User: A tryptophan stands out in a helical, largely nonpolar patch of my target, a bacterial DUF3791 domain-containing protein. What does a minibinder need there?

Target sequence: MLDVLIWNKYARVVTKLSKRLGVSQLEALGLFYNSRLFPLLTDESYPLITMGDTYIVNELVNEIMDNKKKPIKH

Starting binder, 76 residues: SNYMFLFFPDGIPFAVDLEAGVIYEIKDGEINQYKKDGSNELEILPKDSEEYRRILELAEEFYEENREEIEEALKQ

Backbone model:
């Protein structure tokens, strides 16, 4: 897949994430780029990049919400 | 360094240095740096720096090489 197509998809994902969370594009880009999901998008074994934009955004939201619900231990 | 360029329809162009883990926000003739390592310090890249010139040149080259795809994406 051409880099421009991949990066345009990332821009769509970040834009949707920004709208879903009510945050700036910069904040959404940071959340996306630092996510555990980001390195998996181009994983040769099972590239999640082939999934639809909304699917990827839903997974990012799930990860972000799980991070806010850190387990209380001790 | 290997840059990823994101062009948003109603937003500001961004460049991401994947190797260094730096996000560059290209806004109003300035480049603001944000680091991935959790130090979310805003640093303005000096306009007389080699990095400033290189990022703008590479961003312009990428835009020109991919104009049709980027402009079509911006319409959506």
């Amino acid at each position: 897949m051409l880099d421009v197509l991949i990066w345009n998809k990332y821009a769509r994902v970040v834009t949707k994430l920004s709208k879903r969370l009510g945050v700036s594009q910069l904040e959404a880009l940071g959340l996306f780029y630092n996510s555990r999901l980001f390195p998996l998008l181009t994983d040769e074994s099972y590239p999640l990049i082939t999934m639809g934009d909304t699917y990827i955004v839903n997974e990012l939201v799930n990860e972000i919400m799980d991070n806010k619900k850190k387990p209380i231990k001790h | 360094s290997n840059y990823m360029f994101l062009f948003f329809p109603d937003g500001i162009p961004f460049a991401v240095d994947l190797e260094a883990g730096v996000i560059y926000e290209i806004k109003d003739g300035e480049i603001n740096q944000y680091k991935k390592d959790g130090s979310n310090e805003l640093e303005i890249l000096p306009k007389d720096s080699e990095e400033y010139r290189r990022i703008l040149e590479l961003a312009e080259e990428f835009y020109e090489e991919n104009r049709e795809e980027i402009e079509e994406a911006l319409k959506q």

Expert: That is the target's Trp7, which meets binder Met4, Phe5 and Phe62. The binder's strands also cover target Tyr10, Ala11, Leu26, Leu29 and Tyr33, while its helix lies against target Val4 and Asn8. All structures and outcomes here are computed, with no experiment behind them. Mutations are always in the binder, and each round is compared with the best design so far.

User: What does Met4Trp/Phe14Ile do?

Expert: It ranks far worse than the start. Met4 sat against target Trp7, Tyr10 and Phe38, and Phe14 against target Leu26 and Leu29. The variant cannot be placed reliably. Tryptophan may crowd one strand site while isoleucine underfills the other.

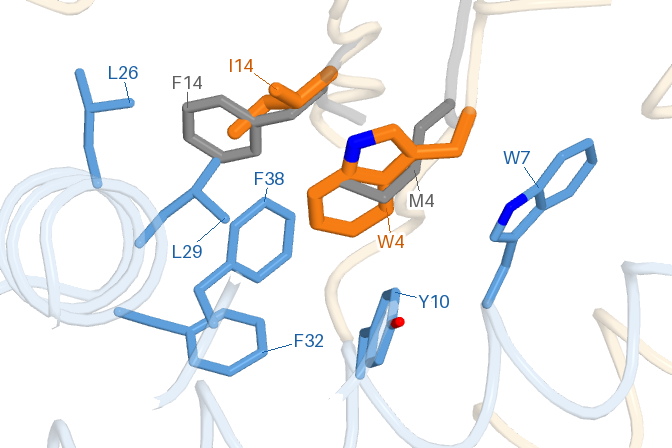
Met4Trp/Phe14Ile, with old side chains gray, new ones orange, and target residues including Trp7, Tyr10, Leu26 and Leu29 blue. In every panel, a dashed line is a polar contact in that particular model; the text counts only contacts that most of the models share.

User: And Phe14Ile/Glu25Phe?

Expert: This pair also comes out far behind in the prediction, with no dependable pose. Glu25 only grazed target Leu26, so losing the Phe14 ring over the target's leucines is the likelier cause, though neither mutation is isolated.

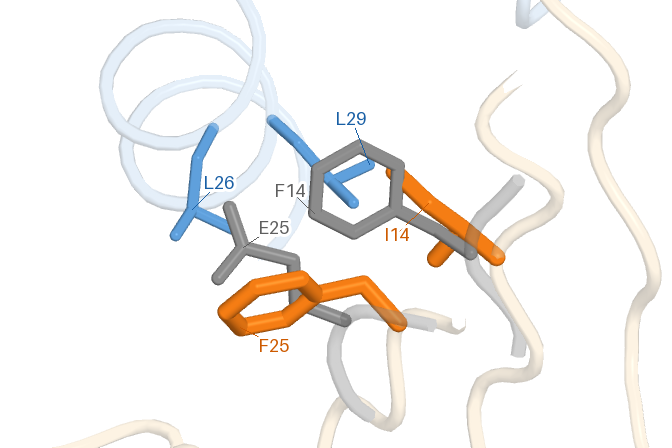
Phe14Ile/Glu25Phe beside target Leu26 and Leu29.

User: How about Val16Glu/Glu69Asn?

Expert: It is expected to hurt greatly. Val16, on the second strand, touched target Tyr33, and helical Glu69 touched target Val4. The new arrangement is uncertain, but burying a carboxylate where valine met an aromatic ring could be costly.

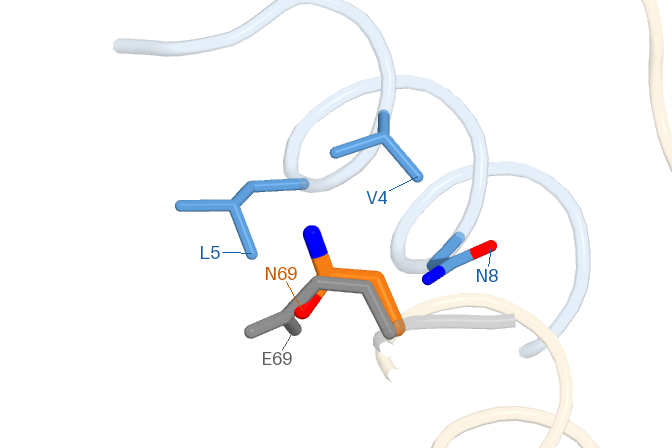
Glu69Asn, laid onto the earlier design's pose, near target Val4, Leu5 and Asn8.

User: What happens with Phe8Met/Asn66His?

Expert: It ranks better and becomes the best design so far. On the first strand, Met8 keeps phenylalanine's contacts with target Ala11, Val14 and Gln25, while His66 in the helix stays against target Val4. Binder Pro9 gains target Thr15, and binder Leu18 loses target Phe38. Flexible methionine may fit more easily than a rigid ring, although histidine could equally be responsible.

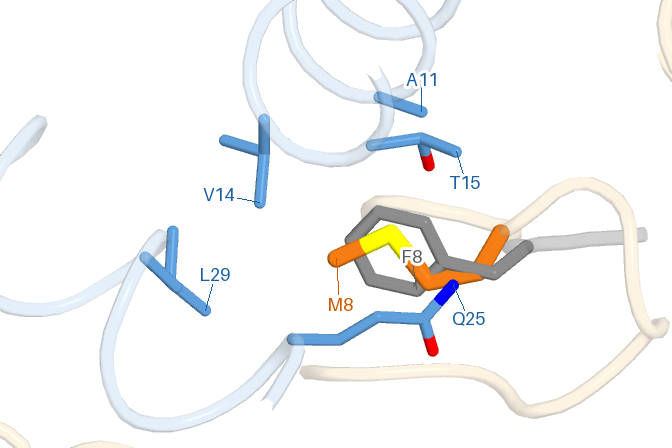
Phe8Met among target Ala11, Val14, Thr15 and Gln25.

User: From there, what about Phe7Pro/Leu18Ile?

Expert: Predicted binding is far worse, and no trustworthy placement emerges. Phe7 only brushed target Ala11, but proline lacks the backbone NH used in strand pairing and may disturb the sheet. Loop residue Leu18 had both a backbone hydrogen bond and a packing contact with target Tyr33.

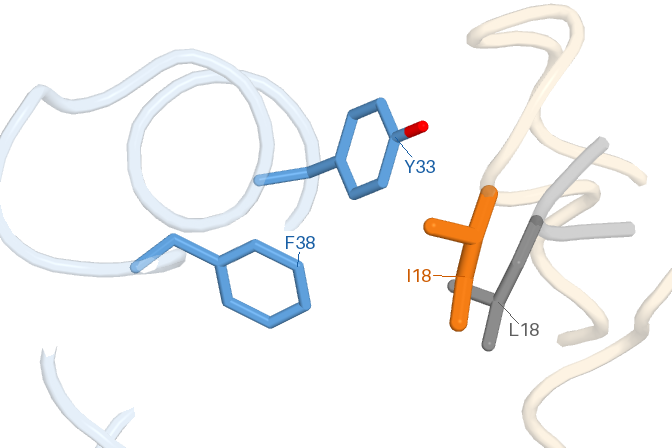
Leu18Ile next to target Tyr33 and Phe38.

User: How does Met8His/His66Tyr fare?

Expert: It falls far behind in the prediction, leaving the binding mode unresolved. Polar histidine may suit target Ala11 and Val14 less well than methionine or phenylalanine does. Tyrosine also adds bulk where His66 met target Val4, so the blame cannot be assigned.

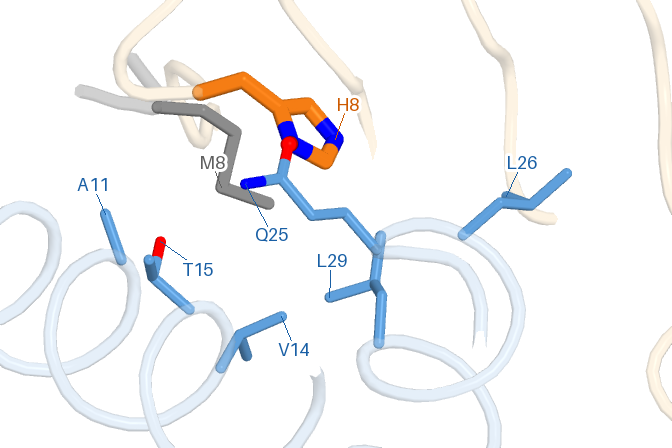
Met8His with target Ala11, Val14, Thr15 and Gln25.

User: And Phe5Trp/Ala73Thr?

Expert: That ranks worse. Trp5 still meets target Trp7, and Thr73 adds a hydrogen bond to its helix contact with target Asn8. Binder Asp10 and Phe14 also gain target Gln25, and binder Ile23 gains target Leu26. These added contacts do not explain the decline.

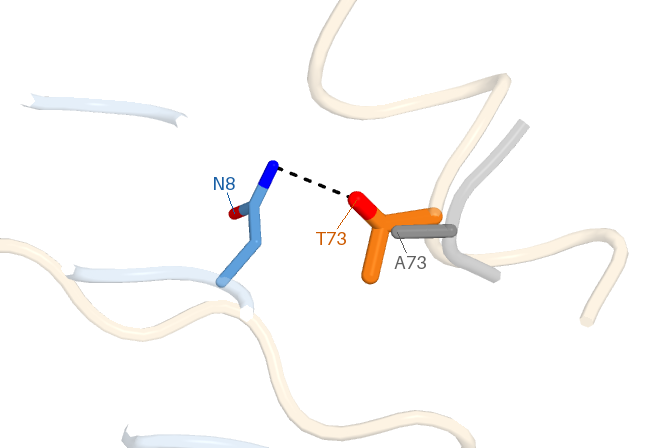
Ala73Thr beside target Asn8.

User: What of Leu6Gly/Phe14Ile?

Expert: The pair is predicted to bind far worse, with no settled pose. Leu6 rested on target Tyr10 and Ala11. Glycine removes that side chain and tends to loosen strands, which may compound the loss of the Phe14 ring from target Leu26 and Leu29.

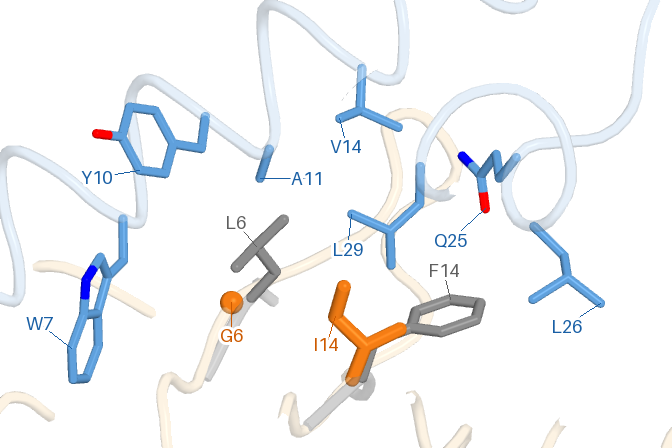
Leu6Gly/Phe14Ile, laid onto the earlier design's pose, with target Tyr10, Ala11, Leu26 and Leu29.

User: What does Lys36Asn/Ala73Lys give?

Expert: A design that ranks worse. Loop residue Lys36 lay against target Tyr33 and made a backbone hydrogen bond to target Asn34. Asparagine bonds to the latter but leaves the ring, perhaps because it is shorter. Lys73 still touches target Asn8, while binder Leu6 loses target Ala11.

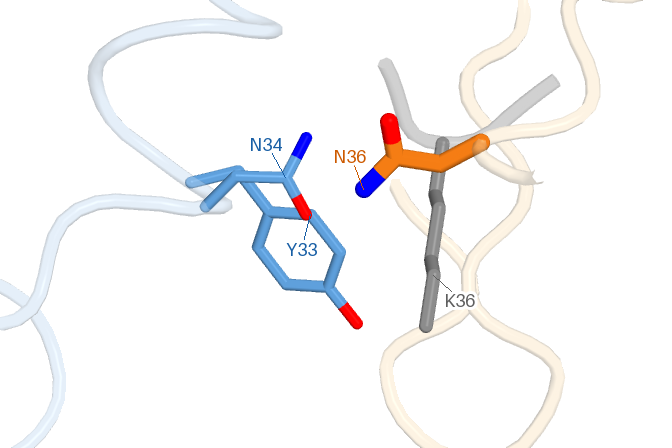
Lys36Asn near target Tyr33 and Asn34.

User: And Leu18Arg/Gly38Val?

Expert: It comes out ahead in the prediction, so both loop mutations are carried forward. Arg18 keeps the backbone hydrogen bond to target Tyr33, although both it and binder Lys36 lose their packing against that ring. Gly38 skimmed target Leu26 and Gly30, whereas Val38 has no lasting contact. Elsewhere, binder Phe14 gains target Gln25 and binder Ile23 gains target Leu26. Those gains also accompanied Phe5Trp/Ala73Thr, so the contacts offer no clear explanation.

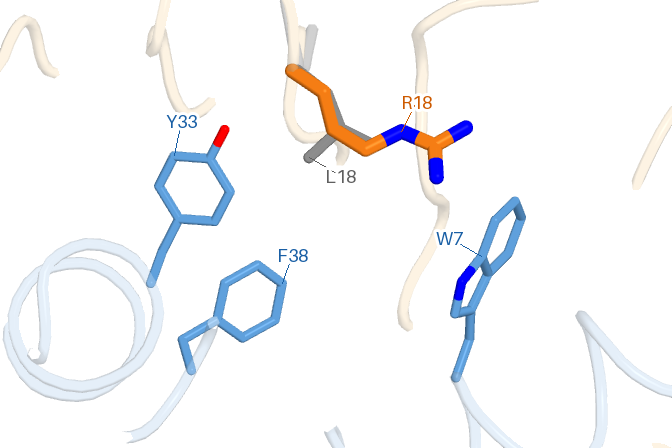
Leu18Arg with target Trp7, Tyr33 and Phe38.

User: How about Leu6Val/Phe14Thr?

Expert: This is expected to hurt badly, and the complex cannot be modelled with confidence. Leu6 covered target Tyr10 and Ala11, and Phe14 covered target Gln25, Leu26 and Leu29. Both replacements are smaller and threonine is polar, so the middle of the interface is probably left underfilled.

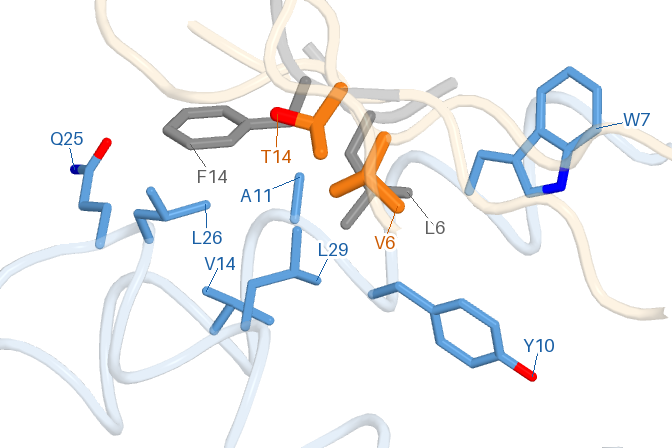
Leu6Val/Phe14Thr facing target Tyr10, Ala11, Gln25, Leu26 and Leu29.

User: What happens with Phe5Ile/Ile23Trp?

Expert: It ranks far worse. Ile5 keeps the contact with target Trp7. On the third strand, Trp23 retains target Leu26 and Leu29 and reaches on to target Gly30 and Tyr33. Meanwhile binder Leu6 trades target Ala11 for target Trp7, suggesting that the larger ring, or the smaller residue at position 5, shifts how the sheet sits.

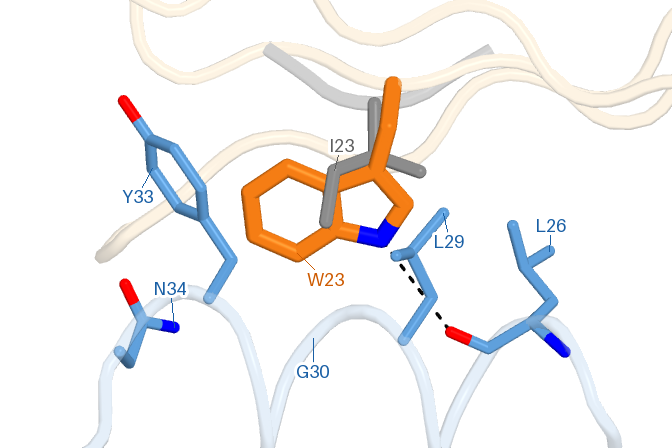
Ile23Trp against target Leu26, Leu29, Gly30 and Tyr33.

User: And Met8Val/Leu42Asp?

Expert: The prediction puts it far behind. Val8 keeps target Ala11 and Gln25 but misses target Val14, which methionine and phenylalanine both reached. On the fifth strand, Asp42 gives up leucine's contact with target Leu26. Binder Leu6 again leaves target Ala11, now for target Trp7 and Leu29. Lost nonpolar coverage at either mutated site could account for the result.

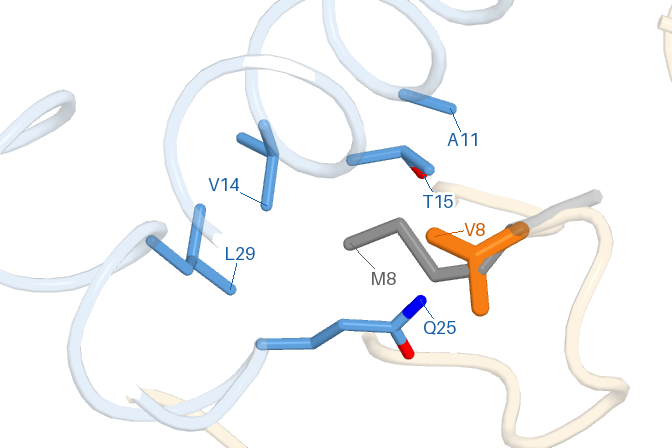
Met8Val near target Ala11, Val14 and Gln25.

User: What about Asn32Thr/Phe62Tyr?

Expert: It is predicted to bind better and becomes the best design so far. Asn32, on the fourth strand, had no consistent contact, but Thr32 meets target Leu26, as binder Glu25 now does too. In the helix, Tyr62 preserves the ring's contacts with target Val4 and Trp7, while binder Ile70 loses target Val4. Threonine's methyl group may help enclose the leucine, though its effect cannot be separated from tyrosine's.

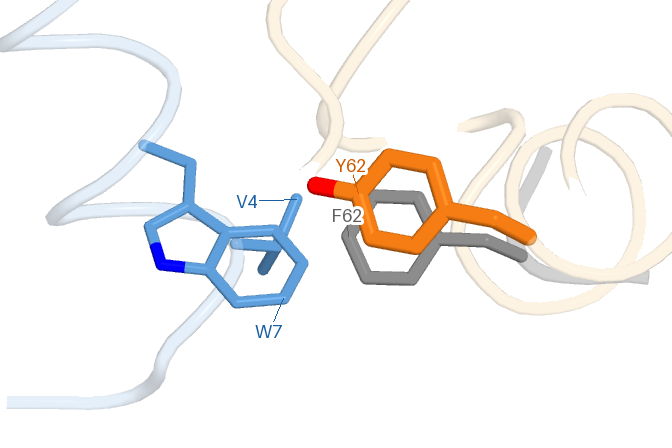
Phe62Tyr beside target Val4 and Trp7.

User: How does Met4Gly/Glu25Val do?

Expert: It ranks far worse and yields no reliable docking. Met4 nestled among target Trp7, Tyr10, Tyr33 and Phe38, and Glu25 lay against target Leu26. Glycine would leave that aromatic pocket empty. Together with the tryptophan variant, this hints that position 4 needs a medium-sized side chain, though both came with another mutation.

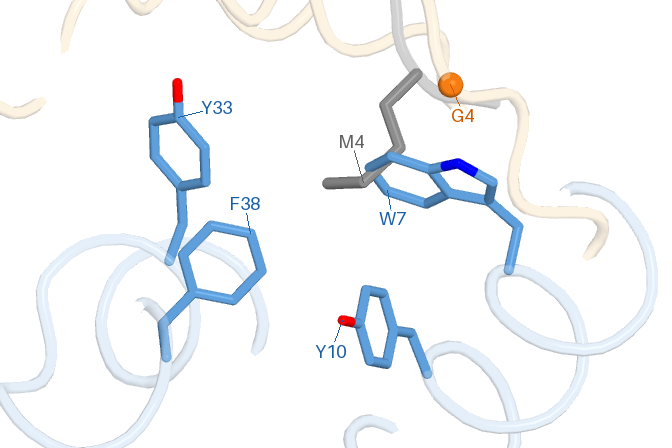
Met4Gly amid target Trp7, Tyr10, Tyr33 and Phe38.

User: And Tyr24Leu/Glu25Asp?

Expert: These third-strand mutations are expected to hurt a great deal. Leu24 loses tyrosine's faint contact with target Leu26, and the shorter Asp25 hardly reaches that residue. Binder Leu6 again swaps target Ala11 for target Trp7 and Leu29. Binder Lys36 gains target Tyr33, while binder Arg18 loses the packing it had by now recovered there. The whole sheet may be seated differently.

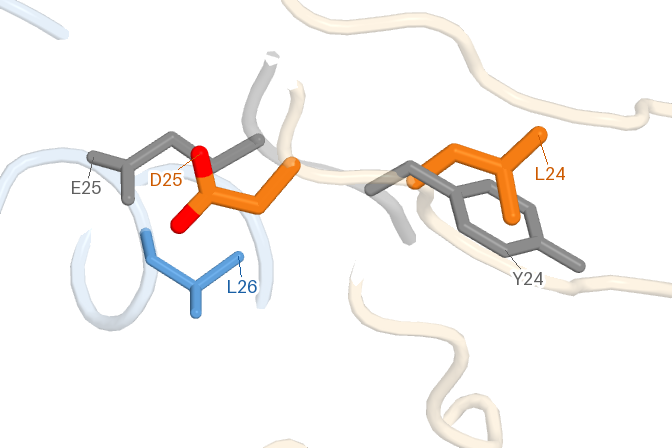
Tyr24Leu/Glu25Asp next to target Leu26.

User: What does Ile12Thr/Glu50Pro do?

Expert: It comes out about level in the prediction and is not kept. Strand position 12 only brushes target Gln25 with either side chain, and helix position 50 has no stable contact before or after. Binder Asp10 loses its hydrogen bond to target Gln25, apparently at little cost.

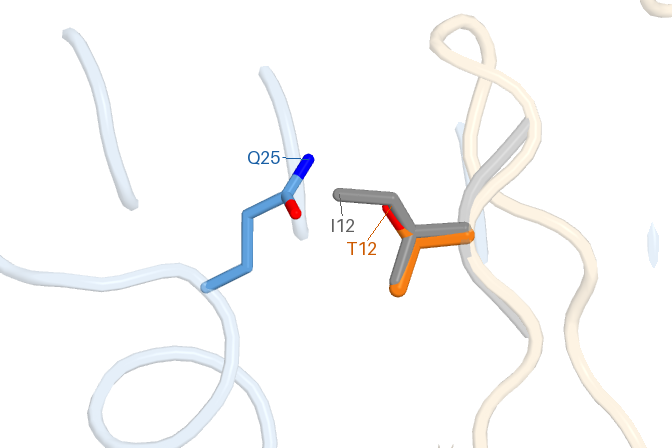
Ile12Thr near target Gln25.

User: And Lys36Arg/Glu51Thr?

Expert: The ranking is about the same, so the best design so far stands. Arginine, long and positively charged like lysine, keeps the contact with target Asn34. Helix position 51 does not engage the target in either form.

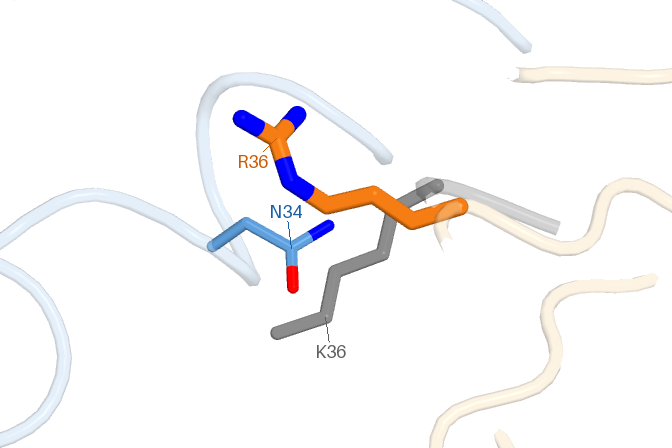
Lys36Arg beside target Asn34.

User: Which design is best overall?

Expert: The one carrying Phe8Met/Leu18Arg/Asn32Thr/Gly38Val/Phe62Tyr/Asn66His. It ranks far better than the start, and its interface is predicted with confidence.

Its sequence: SNYMFLFMPDGIPFAVDREAGVIYEIKDGEITQYKKDVSNELEILPKDSEEYRRILELAEEYYEEHREEIEEALKQ

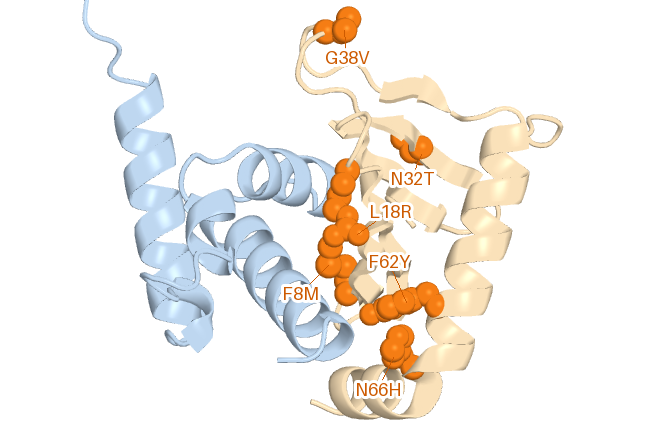
The final complex, with the target pale blue, the binder pale orange, and side chains that differ from the start as orange spheres.

User: So what does this target want from a binder?

Expert: The predictions favor a closely fitted, nonpolar sheet face, though paired mutations make each position's role an inference. That means a medium, flexible Met4 in the aromatic pocket around target Trp7, Leu6 over target Tyr10 and Ala11, and a nonpolar residue at position 8 long enough to reach target Val14. An aromatic Phe14 covers target Leu26 and Leu29, with a small, nonpolar Val16 against target Tyr33. Binder Ile23, Glu25, Thr32, Tyr34 and Leu42 surround target Leu26, and a ring at helix position 62 spans target Val4 and Trp7. Loop positions 18 and 36 accept long, positively charged side chains.

The predictions disfavor shrinking the central side chains, putting polar or charged groups in their place, adding tryptophan at positions 4, 5 or 23, and placing glycine or proline in the first strand. Extra contacts alone are no guarantee of a better ranking, and every round in which binder Leu6 is seen to leave target Ala11 comes out behind.